Designing a minibinder against a bacterial DUF2384 domain-containing protein

The starting design is a helical minibinder of 90 residues, modelled against a bacterial DUF2384 domain-containing protein. All structures and outcomes described here are computed predictions, and none has been checked by experiment.

Target sequence, which may be a single domain of the protein: MTHAQAIGHANPGEALVITKAAVNAAERLGLNARMLAAVIGVSEATVSRMKRQDHLLERHSKPFELAVLFVRLFRSLDAIVGGDEAVARQWLRNVNLAFGATPLEKITSISGLTDVLAYLDARRALV

Starting binder sequence: MSSEIRRILREFSEEELKVLIEAMERTLREGSYSEEKLMEFVRKVAEERGVSYEGIAGRVERLIEEMPDLNLLALFILKTQAKRVLRERE

A model of the two together, with the target as the first chain:
């Protein structure tokens, strides 16, 4: 912990890191506020506040836990496509036979989010 | 990575791999995948580069069969493996 962080942020914590990471991942994947809100279980107004850094997801809350999974999803997908955002965005929006829906549709539920994570984890093992 | 995918890729010549890689890049730029679209690009690129489409079409179809749920992500992975095999020869 640096001196500057100790003064203003005695517990800068996972809340700040995860909140910023979730916003960044959504931007990289082309999710609008409505979609991110649906994925992590908050209102669109809350997502807007997160983008302005006026809201931090509380550690141990359900939205925080979902955001952690969503960030893991982004990092896994990004690693597979080598940073190619166009391929990642298009894959999310194409119907996937494994899901019978688009991955983007699947990740708006807890079971779908974990299914997509498992799918990506399996593909990372092939890379 | 399935060892069968890499084995099939090694059956391609250097010029045939370049055809395949370019065809996959064009398919990825379309933003959606179908086998028909990939094979159409393979034919077009083969013609542009003076490579026999008939000489590689069967091997491309074998690659597709090894990835029965092929989509844009799987196609990107396949392209990455093809580039790796090409580098082994250069």
């Amino acid at each position: 912990m640096t001196h500057a962080q100790a003064i203003g942020h005695a517990n800068p914590g996972e809340a700040l890191v995860i909140t910023k990471a979730a916003v960044n991942a959504a931007e990289r994947l082309g999710l609008n506020a409505r979609m991110l809100a649906a994925v992590i279980g908050v209102s669109e107004a809350t997502v807007s506040r997160m983008k302005r850094q006026d809201h931090l997801l509380e550690r141990h809350s359900k939205p925080f836990e979902l955001a952690v999974l969503f960030v893991r999803l982004f990092r896994s997908l990004d690693a597979i496509v080598g940073g190619d955002e166009a391929v990642a965005r298009q894959w999310l929006r194409n119907v996937n036979l494994a899901f019978g829906a688009t991955p983007l549709e699947k990740i708006t539920s807890i079971s779908g989010l974990t299914d997509v994570l498992a799918y990506l984890d399996a593909r990372r093992a092939l890379v | 990575m399935s060892s069968e995918i890499r084995r099939i890729l090694r059956e391609f010549s250097e010029e045939e791999l370049k055809v395949l890689i370019e065809a996959m890049e064009r398919t990825l730029r379309e933003g959606s995948y179908s086998e028909e679209k990939l094979m159409e690009f393979v034919r077009k690129v083969a013609e542009e580069r003076g490579v026999s489409y008939e000489g590689i079409a069967g091997r491309v179809e074998r690659l597709i069969e090894e990835m029965p749920d092929l989509n844009l992500l799987a196609l990107f992975i396949l392209k990455t493996q093809a580039k790796r095999v090409l580098r082994e020869r250069e």

The binder meets the target mainly through helix 5. Along that helix, Leu72 rests against target Gln90, Leu73 against target Ile80 and Trp91, Phe76 against target Val81, Asp84 and Val87, and Ile77 against target Ile80, Arg123 and Val127. The preceding loop is polar: binder Asp69 forms a salt bridge with target Arg123, and binder Asn71 a hydrogen bond with target Tyr119. Elsewhere in the binder, Met1 touches target Leu126, Leu28 touches target Val87, and the backbone of Gly31 hydrogen-bonds to target Asn94.

Each design below is made from the best one so far, called the template, and is compared with it.

1. Asp69Met + Leu72Thr is predicted to bind far worse than the starting design. In the template, binder Asp69 pairs with target Arg123 and binder Leu72 lies against target Gln90. Methionine removes the charge, while threonine is shorter and more polar than leucine and less suited to a helix. The variant cannot be placed reliably on the target, so its contacts are unknown, and the loss cannot be assigned to either swap alone.

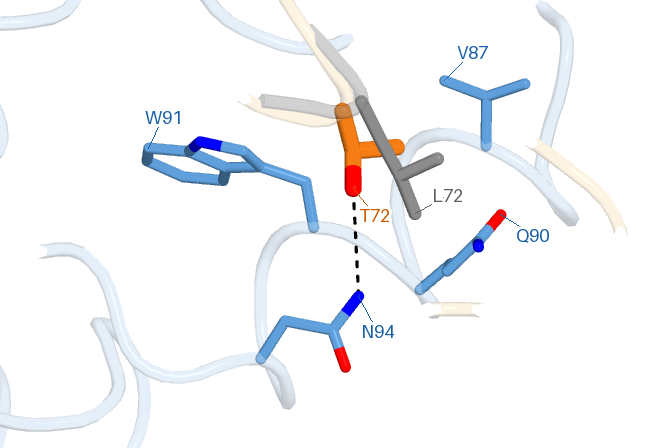
The Leu72Thr swap, with the old side chain in gray, the new one in orange, and target Val87, Gln90, Trp91 and Asn94 in blue. Throughout, dashed lines are the polar contacts of just the one model drawn; some don't hold up in repeat predictions, and the text doesn't count them.

2. Ala74Gly comes out far ahead in the prediction and becomes the template. Position 74 is in binder helix 5, and neither alanine nor glycine keeps a consistent contact with the target. Nearby, binder Phe76 now also reaches target Ile80, while binder Asp69 loses its salt bridge to target Arg123. Removing a methyl group may let the helix settle differently against the hydrophobic surface. That is only an inference: glycine usually destabilizes helices, and the contacts do not explain so large a gain.

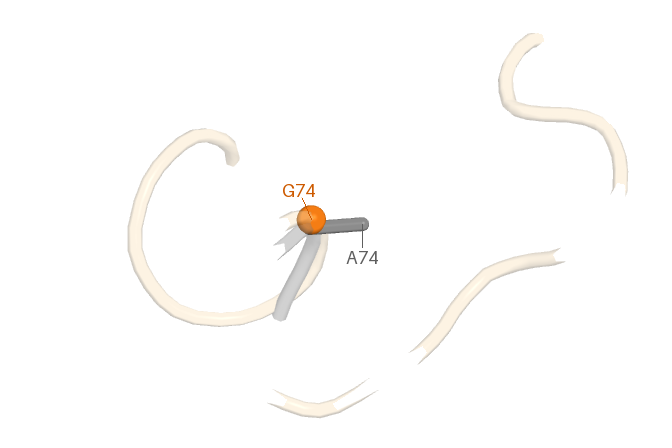
The Ala74Gly swap, with no target residue near enough to be drawn.

3. With Asp69Glu, predicted binding is reduced, and the swap is dropped. In the current template this loop aspartate touches target Leu97. Glutamate has the same charge and an extra methylene group; it keeps that contact and adds hydrogen bonds to the backbone of target Leu97 and Ala98. The contacts therefore do not explain the loss. Extra hydrogen bonds need not help, since forming them means shedding water and immobilizing a flexible side chain.

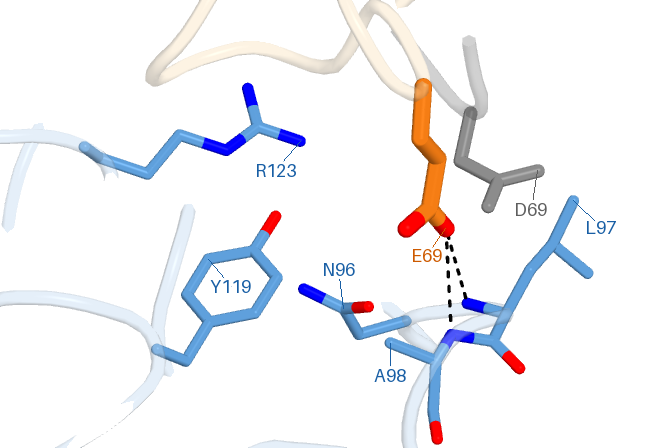
The Asp69Glu swap beside target Asn96, Leu97, Ala98, Tyr119 and Arg123.

4. Asn71Tyr + Leu72Asn gives a much poorer predicted binder. The template has binder Asn71 hydrogen-bonded to target Tyr119 and binder Leu72 against target Gln90, whereas the variant has no dependable bound arrangement. A bulky ring replaces a small amide in the loop, and an amide replaces a hydrophobic side chain at the start of helix 5. Either could disturb the fit, and neither is kept.

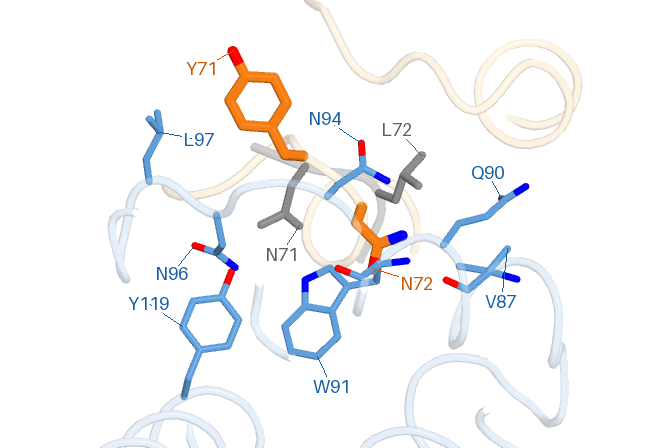
Asn71Tyr + Leu72Asn laid onto the earlier design's pose, with target residues including Gln90, Trp91 and Tyr119.

5. Leu72Trp makes the modelled interaction much weaker. Leucine sits against target Gln90, but with tryptophan the binder's position on the target becomes uncertain. Because this is a single swap, it shows that position 72 is sensitive in its own right. Both residues are hydrophobic, so the likely difficulty is shape, with the broad, rigid indole ring unable to use the space that suits leucine.

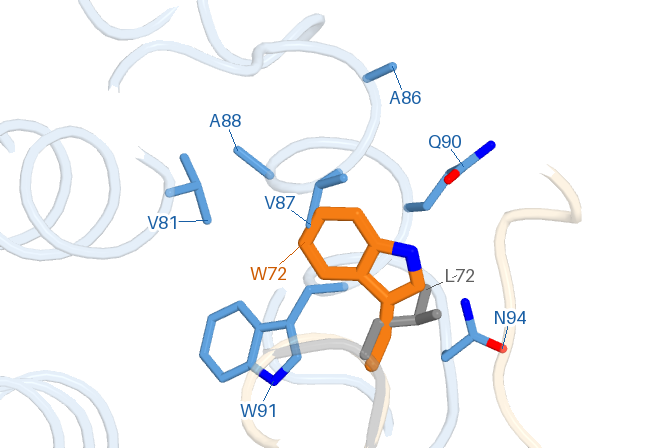
Leu72Trp laid onto the earlier design's pose, among target residues including Val87, Gln90, Trp91 and Asn94.

6. Asp69Leu falls far behind in the prediction. Binder Asp69 touches target Leu97, so a hydrophobic replacement might seem a natural match, yet no trustworthy placement emerges for the variant. Target Arg123 and exposed backbone groups are also close by. Taken with the glutamate result, this suggests that the site favors a short, negatively charged side chain, and Asp69 stays.

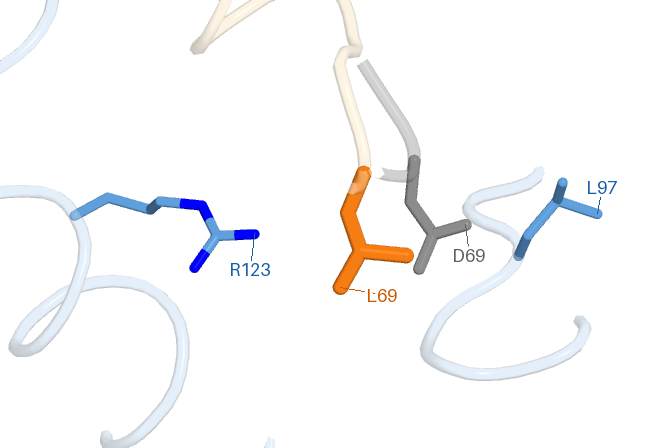
The Asp69Leu swap with target Leu97 and Arg123.

7. Gln81Asn is predicted to bind better and joins Ala74Gly in the template. At this helix 5 position, both amides hydrogen-bond to the backbone of target Leu126, but asparagine is shorter by a methylene group. New contacts appear elsewhere: binder Ser2 and Met67 touch target Leu126, and the backbone of binder Pro68 hydrogen-bonds to target Arg123. Plausibly, making the same bond with a shorter side chain draws the target's C-terminal end closer to the binder.

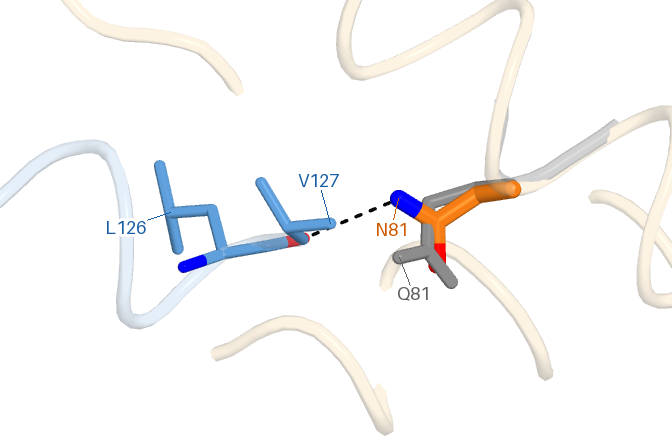
The Gln81Asn swap next to target Leu126 and Val127.

8. For Asp69Ala + Leu73Glu, predicted binding is greatly reduced. In the new template, binder Asp69 touches target Leu97 and hydrogen-bonds to the backbone of Leu97 and Ala98, while binder Leu73 lies against target Ile80, Trp91 and Arg123. The variant yields no reliable complex. Alanine cannot form the side-chain hydrogen bonds, and glutamate would bring a charge into a largely hydrophobic patch. Both are plausible costs, and this design cannot separate them.

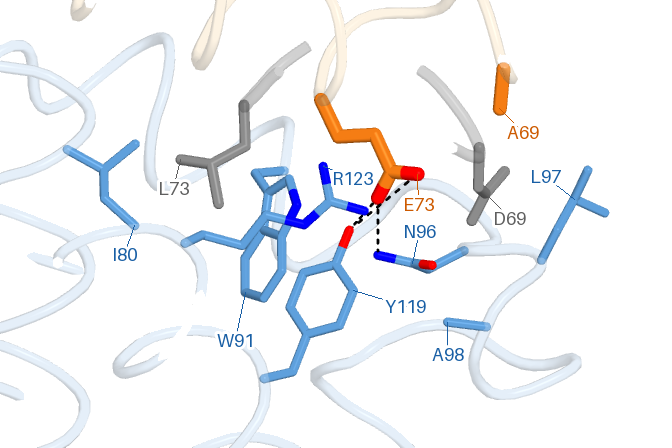
Asp69Ala + Leu73Glu with target residues including Ile80, Trp91, Leu97 and Arg123.

9. Gly31Ser is a far poorer predicted binder than the template. The backbone of this loop glycine hydrogen-bonds to target Asn94, whereas serine makes no lasting contact. The changes spread: binder Pro68 loses its bond to target Arg123, binder Asp69 moves from target Leu97 and Ala98 to Tyr119, and binder Tyr33 gains a hydrogen bond to target Gln90. Glycine allows backbone angles that are difficult for other residues, and the loop may need that freedom to reach Asn94.

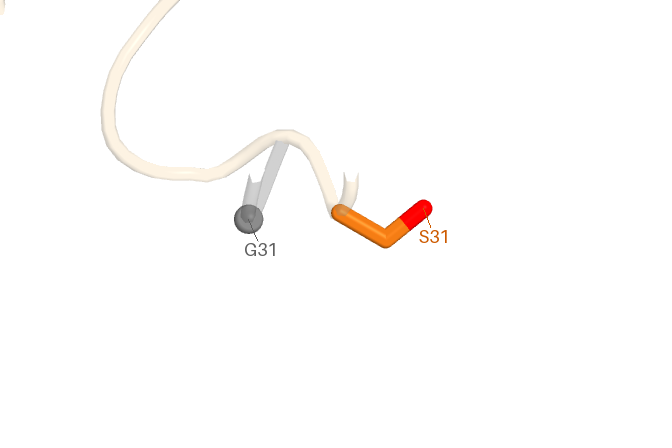
The Gly31Ser swap, with the old binder laid onto the new pose and no target residue close enough to be drawn.

10. Arg84Lys leaves predicted binding essentially unchanged, and the template keeps arginine. At this helix 5 position, either long, positively charged side chain hydrogen-bonds to the backbone of target Val127, which probably explains the tolerance. Meanwhile, binder Asp69 trades target Leu97 and Ala98 for a hydrogen bond to Tyr119 and a salt bridge with Arg123, and binder Pro68 loses its bond to that arginine. These loop contacts can apparently rearrange at little net cost.

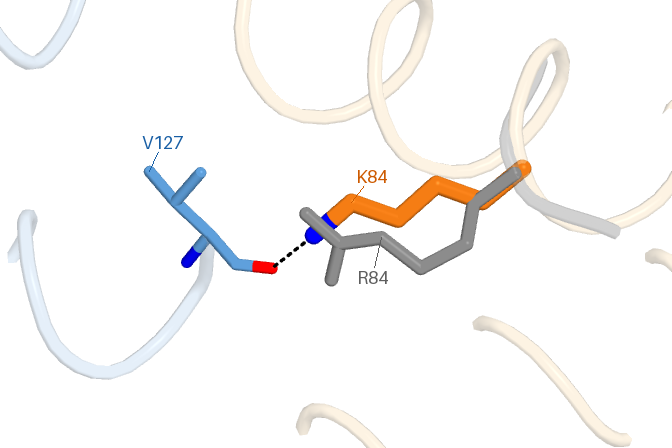
The Arg84Lys swap beside target Val127.

11. With Asn81Ser, the modelled interaction gets much weaker. Binder Asn81 hydrogen-bonds to the backbone of target Leu126, but serine holds no regular contact with the target. The contacts of binder Ser2, Met67 and Pro68 that arrived with asparagine also disappear. Serine can form hydrogen bonds, so reach is the likely issue: it seems too short, glutamine is workable, and asparagine matches the gap best of the three.

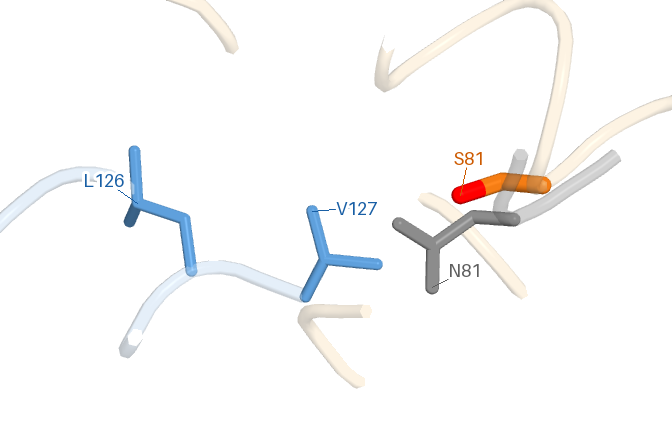
The Asn81Ser swap with target Leu126 and Val127.

12. Leu72Phe is predicted to bind far worse. Where leucine touches target Gln90, the phenyl ring also reaches Val87 and Trp91. However, binder Gly31 and Pro68 lose their backbone hydrogen bonds to target Asn94 and Arg123, respectively, and binder Asp69 leaves target Leu97 for a salt bridge with Arg123. The larger ring may gain its local contacts by pushing neighboring parts of the binder out of position.

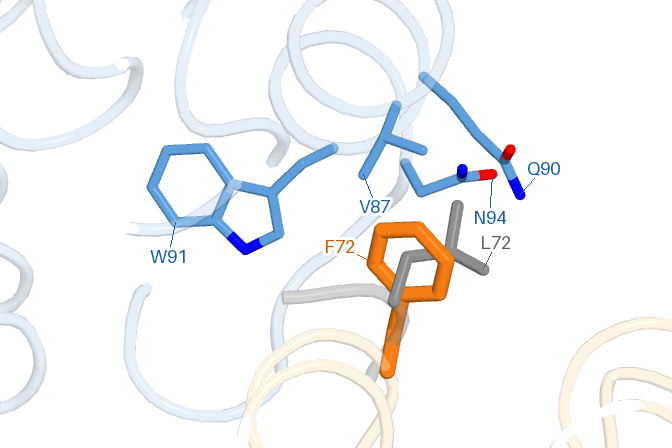
The Leu72Phe swap among target Val87, Gln90, Trp91 and Asn94.

13. Ser2Val + Asn71Leu comes out far behind in the prediction. In the template, Ser2 in binder helix 1 touches target Leu126, and binder Asn71 hydrogen-bonds to target Tyr119. The variant's placement is too uncertain for contacts to be read. Leucine is close to asparagine in shape but cannot make that side-chain bond, which makes position 71 a reasonable suspect, although no design changes it alone.

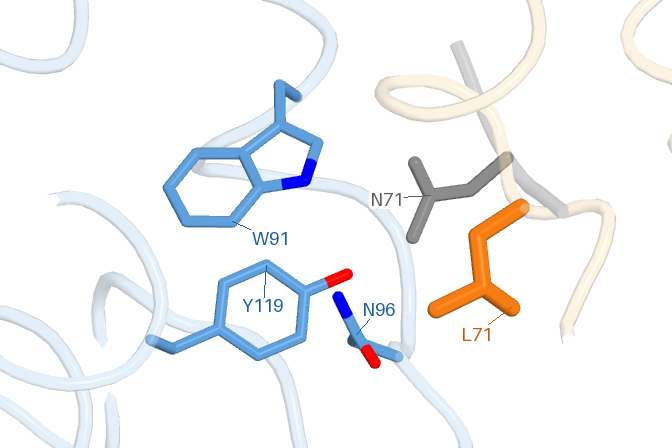
The Asn71Leu swap with target Trp91, Asn96 and Tyr119.

14. Leu72Ile reduces predicted binding, though less severely than the aromatic swaps here. Isoleucine keeps the contact with target Gln90 and adds Trp91. As with phenylalanine, the backbone hydrogen bonds of binder Gly31 and Pro68 are lost, and binder Asp69 leaves target Leu97, this time for Tyr119 and Arg123. Leucine and isoleucine are isomers, so size alone cannot explain the preference. The site appears to depend on side-chain shape, and leucine stays.

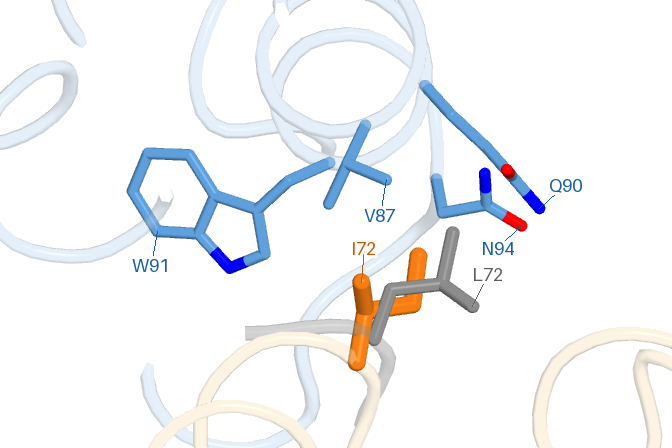
The Leu72Ile swap beside target Val87, Gln90, Trp91 and Asn94.

15. With Ser2Leu + Ile8Val, predicted binding is improved, and both helix 1 swaps enter the template. Binder position 2 touches target Leu126 before and after, but leucine offers it more hydrophobic surface. Position 8 has no persistent target contact with either side chain. The gain comes even though binder Met67, Pro68 and Asp69 lose their respective contacts with target Leu126, Arg123 and Ala98. Leucine against leucine is an appealing explanation, but an indirect effect of Val8 cannot be excluded.

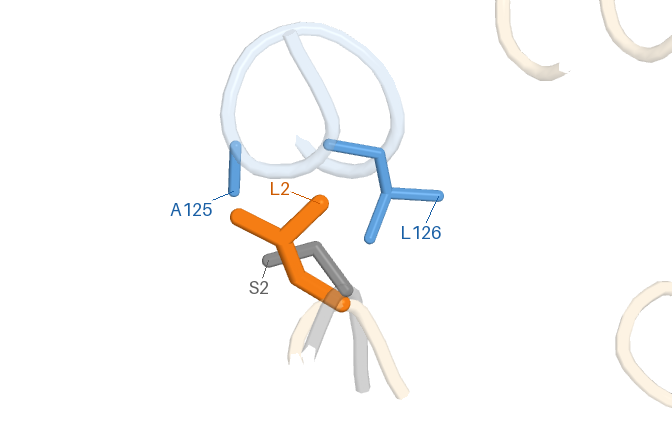
The Ser2Leu swap next to target Ala125 and Leu126.

16. Phe76Ala gives a poorer predicted binder and is not kept. From helix 5, the phenyl ring spans target Ile80, Val81, Asp84 and Val87, while alanine reaches only Val81. Binder Thr80 picks up a contact with target Val127, and binder Asp69 loses target Leu97. The simplest reading is that a methyl group leaves much of this mostly hydrophobic surface uncovered.

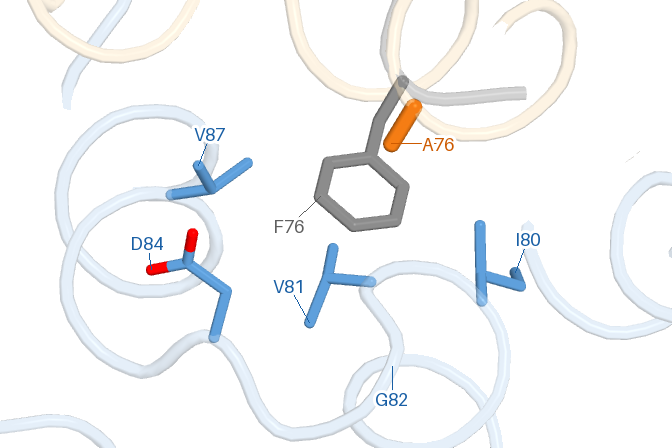
The Phe76Ala swap with target Ile80, Val81, Gly82, Asp84 and Val87.

The best design overall is design 15, which carries Ser2Leu + Ile8Val + Ala74Gly + Gln81Asn. It is predicted to bind far better than the starting design, and its interface is modelled with confidence.

Final binder sequence: MLSEIRRVLREFSEEELKVLIEAMERTLREGSYSEEKLMEFVRKVAEERGVSYEGIAGRVERLIEEMPDLNLLGLFILKTNAKRVLRERE

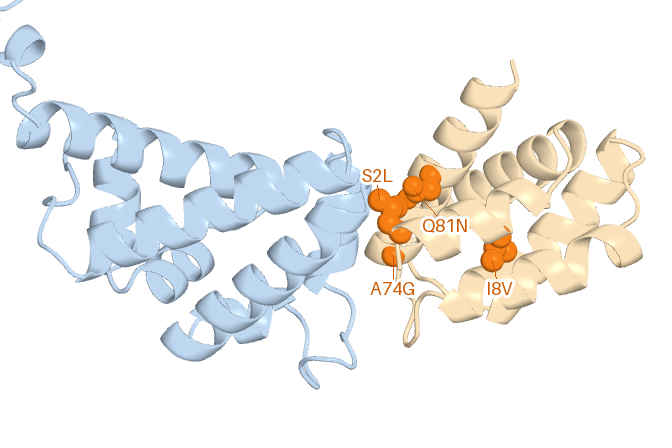
The whole final complex, with the target in pale blue, the binder in pale orange, and the side chains that differ from the start as orange spheres.

Against this target, the predictions favor a hydrophobic helix face laid across target Ile80, Val81, Val87, Gln90 and Trp91 and extending to Leu126 and Val127. Binder Leu72, Leu73, Phe76 and Ile77 provide it, with Leu28 alongside. Position 72 prefers leucine to either its isomer or an aromatic ring, and position 76 prefers phenylalanine to alanine. Glycine is strongly favored over alanine at position 74, for reasons the contacts leave open.

Around that face, the predictions favor polar groups of suitable reach: binder Asp69 near target Leu97, binder Asn71 at target Tyr119, and binder Asn81 at the backbone of target Leu126. Glycine at binder position 31 preserves the backbone bond to target Asn94, and arginine and lysine serve about equally at binder position 84. Binder Leu2, beside target Leu126, is favored in combination with Val8.

The swaps to avoid, going by predicted binding, are aromatic or beta-branched residues at binder position 72, glutamate or leucine at 69, serine at 31 or 81, and alanine at 76. A charge at 73 and a larger, more hydrophobic residue at 71 also look unfavorable, though that evidence comes only from paired swaps. Throughout, the predictions favor side chains that fit their site over those that simply add contacts.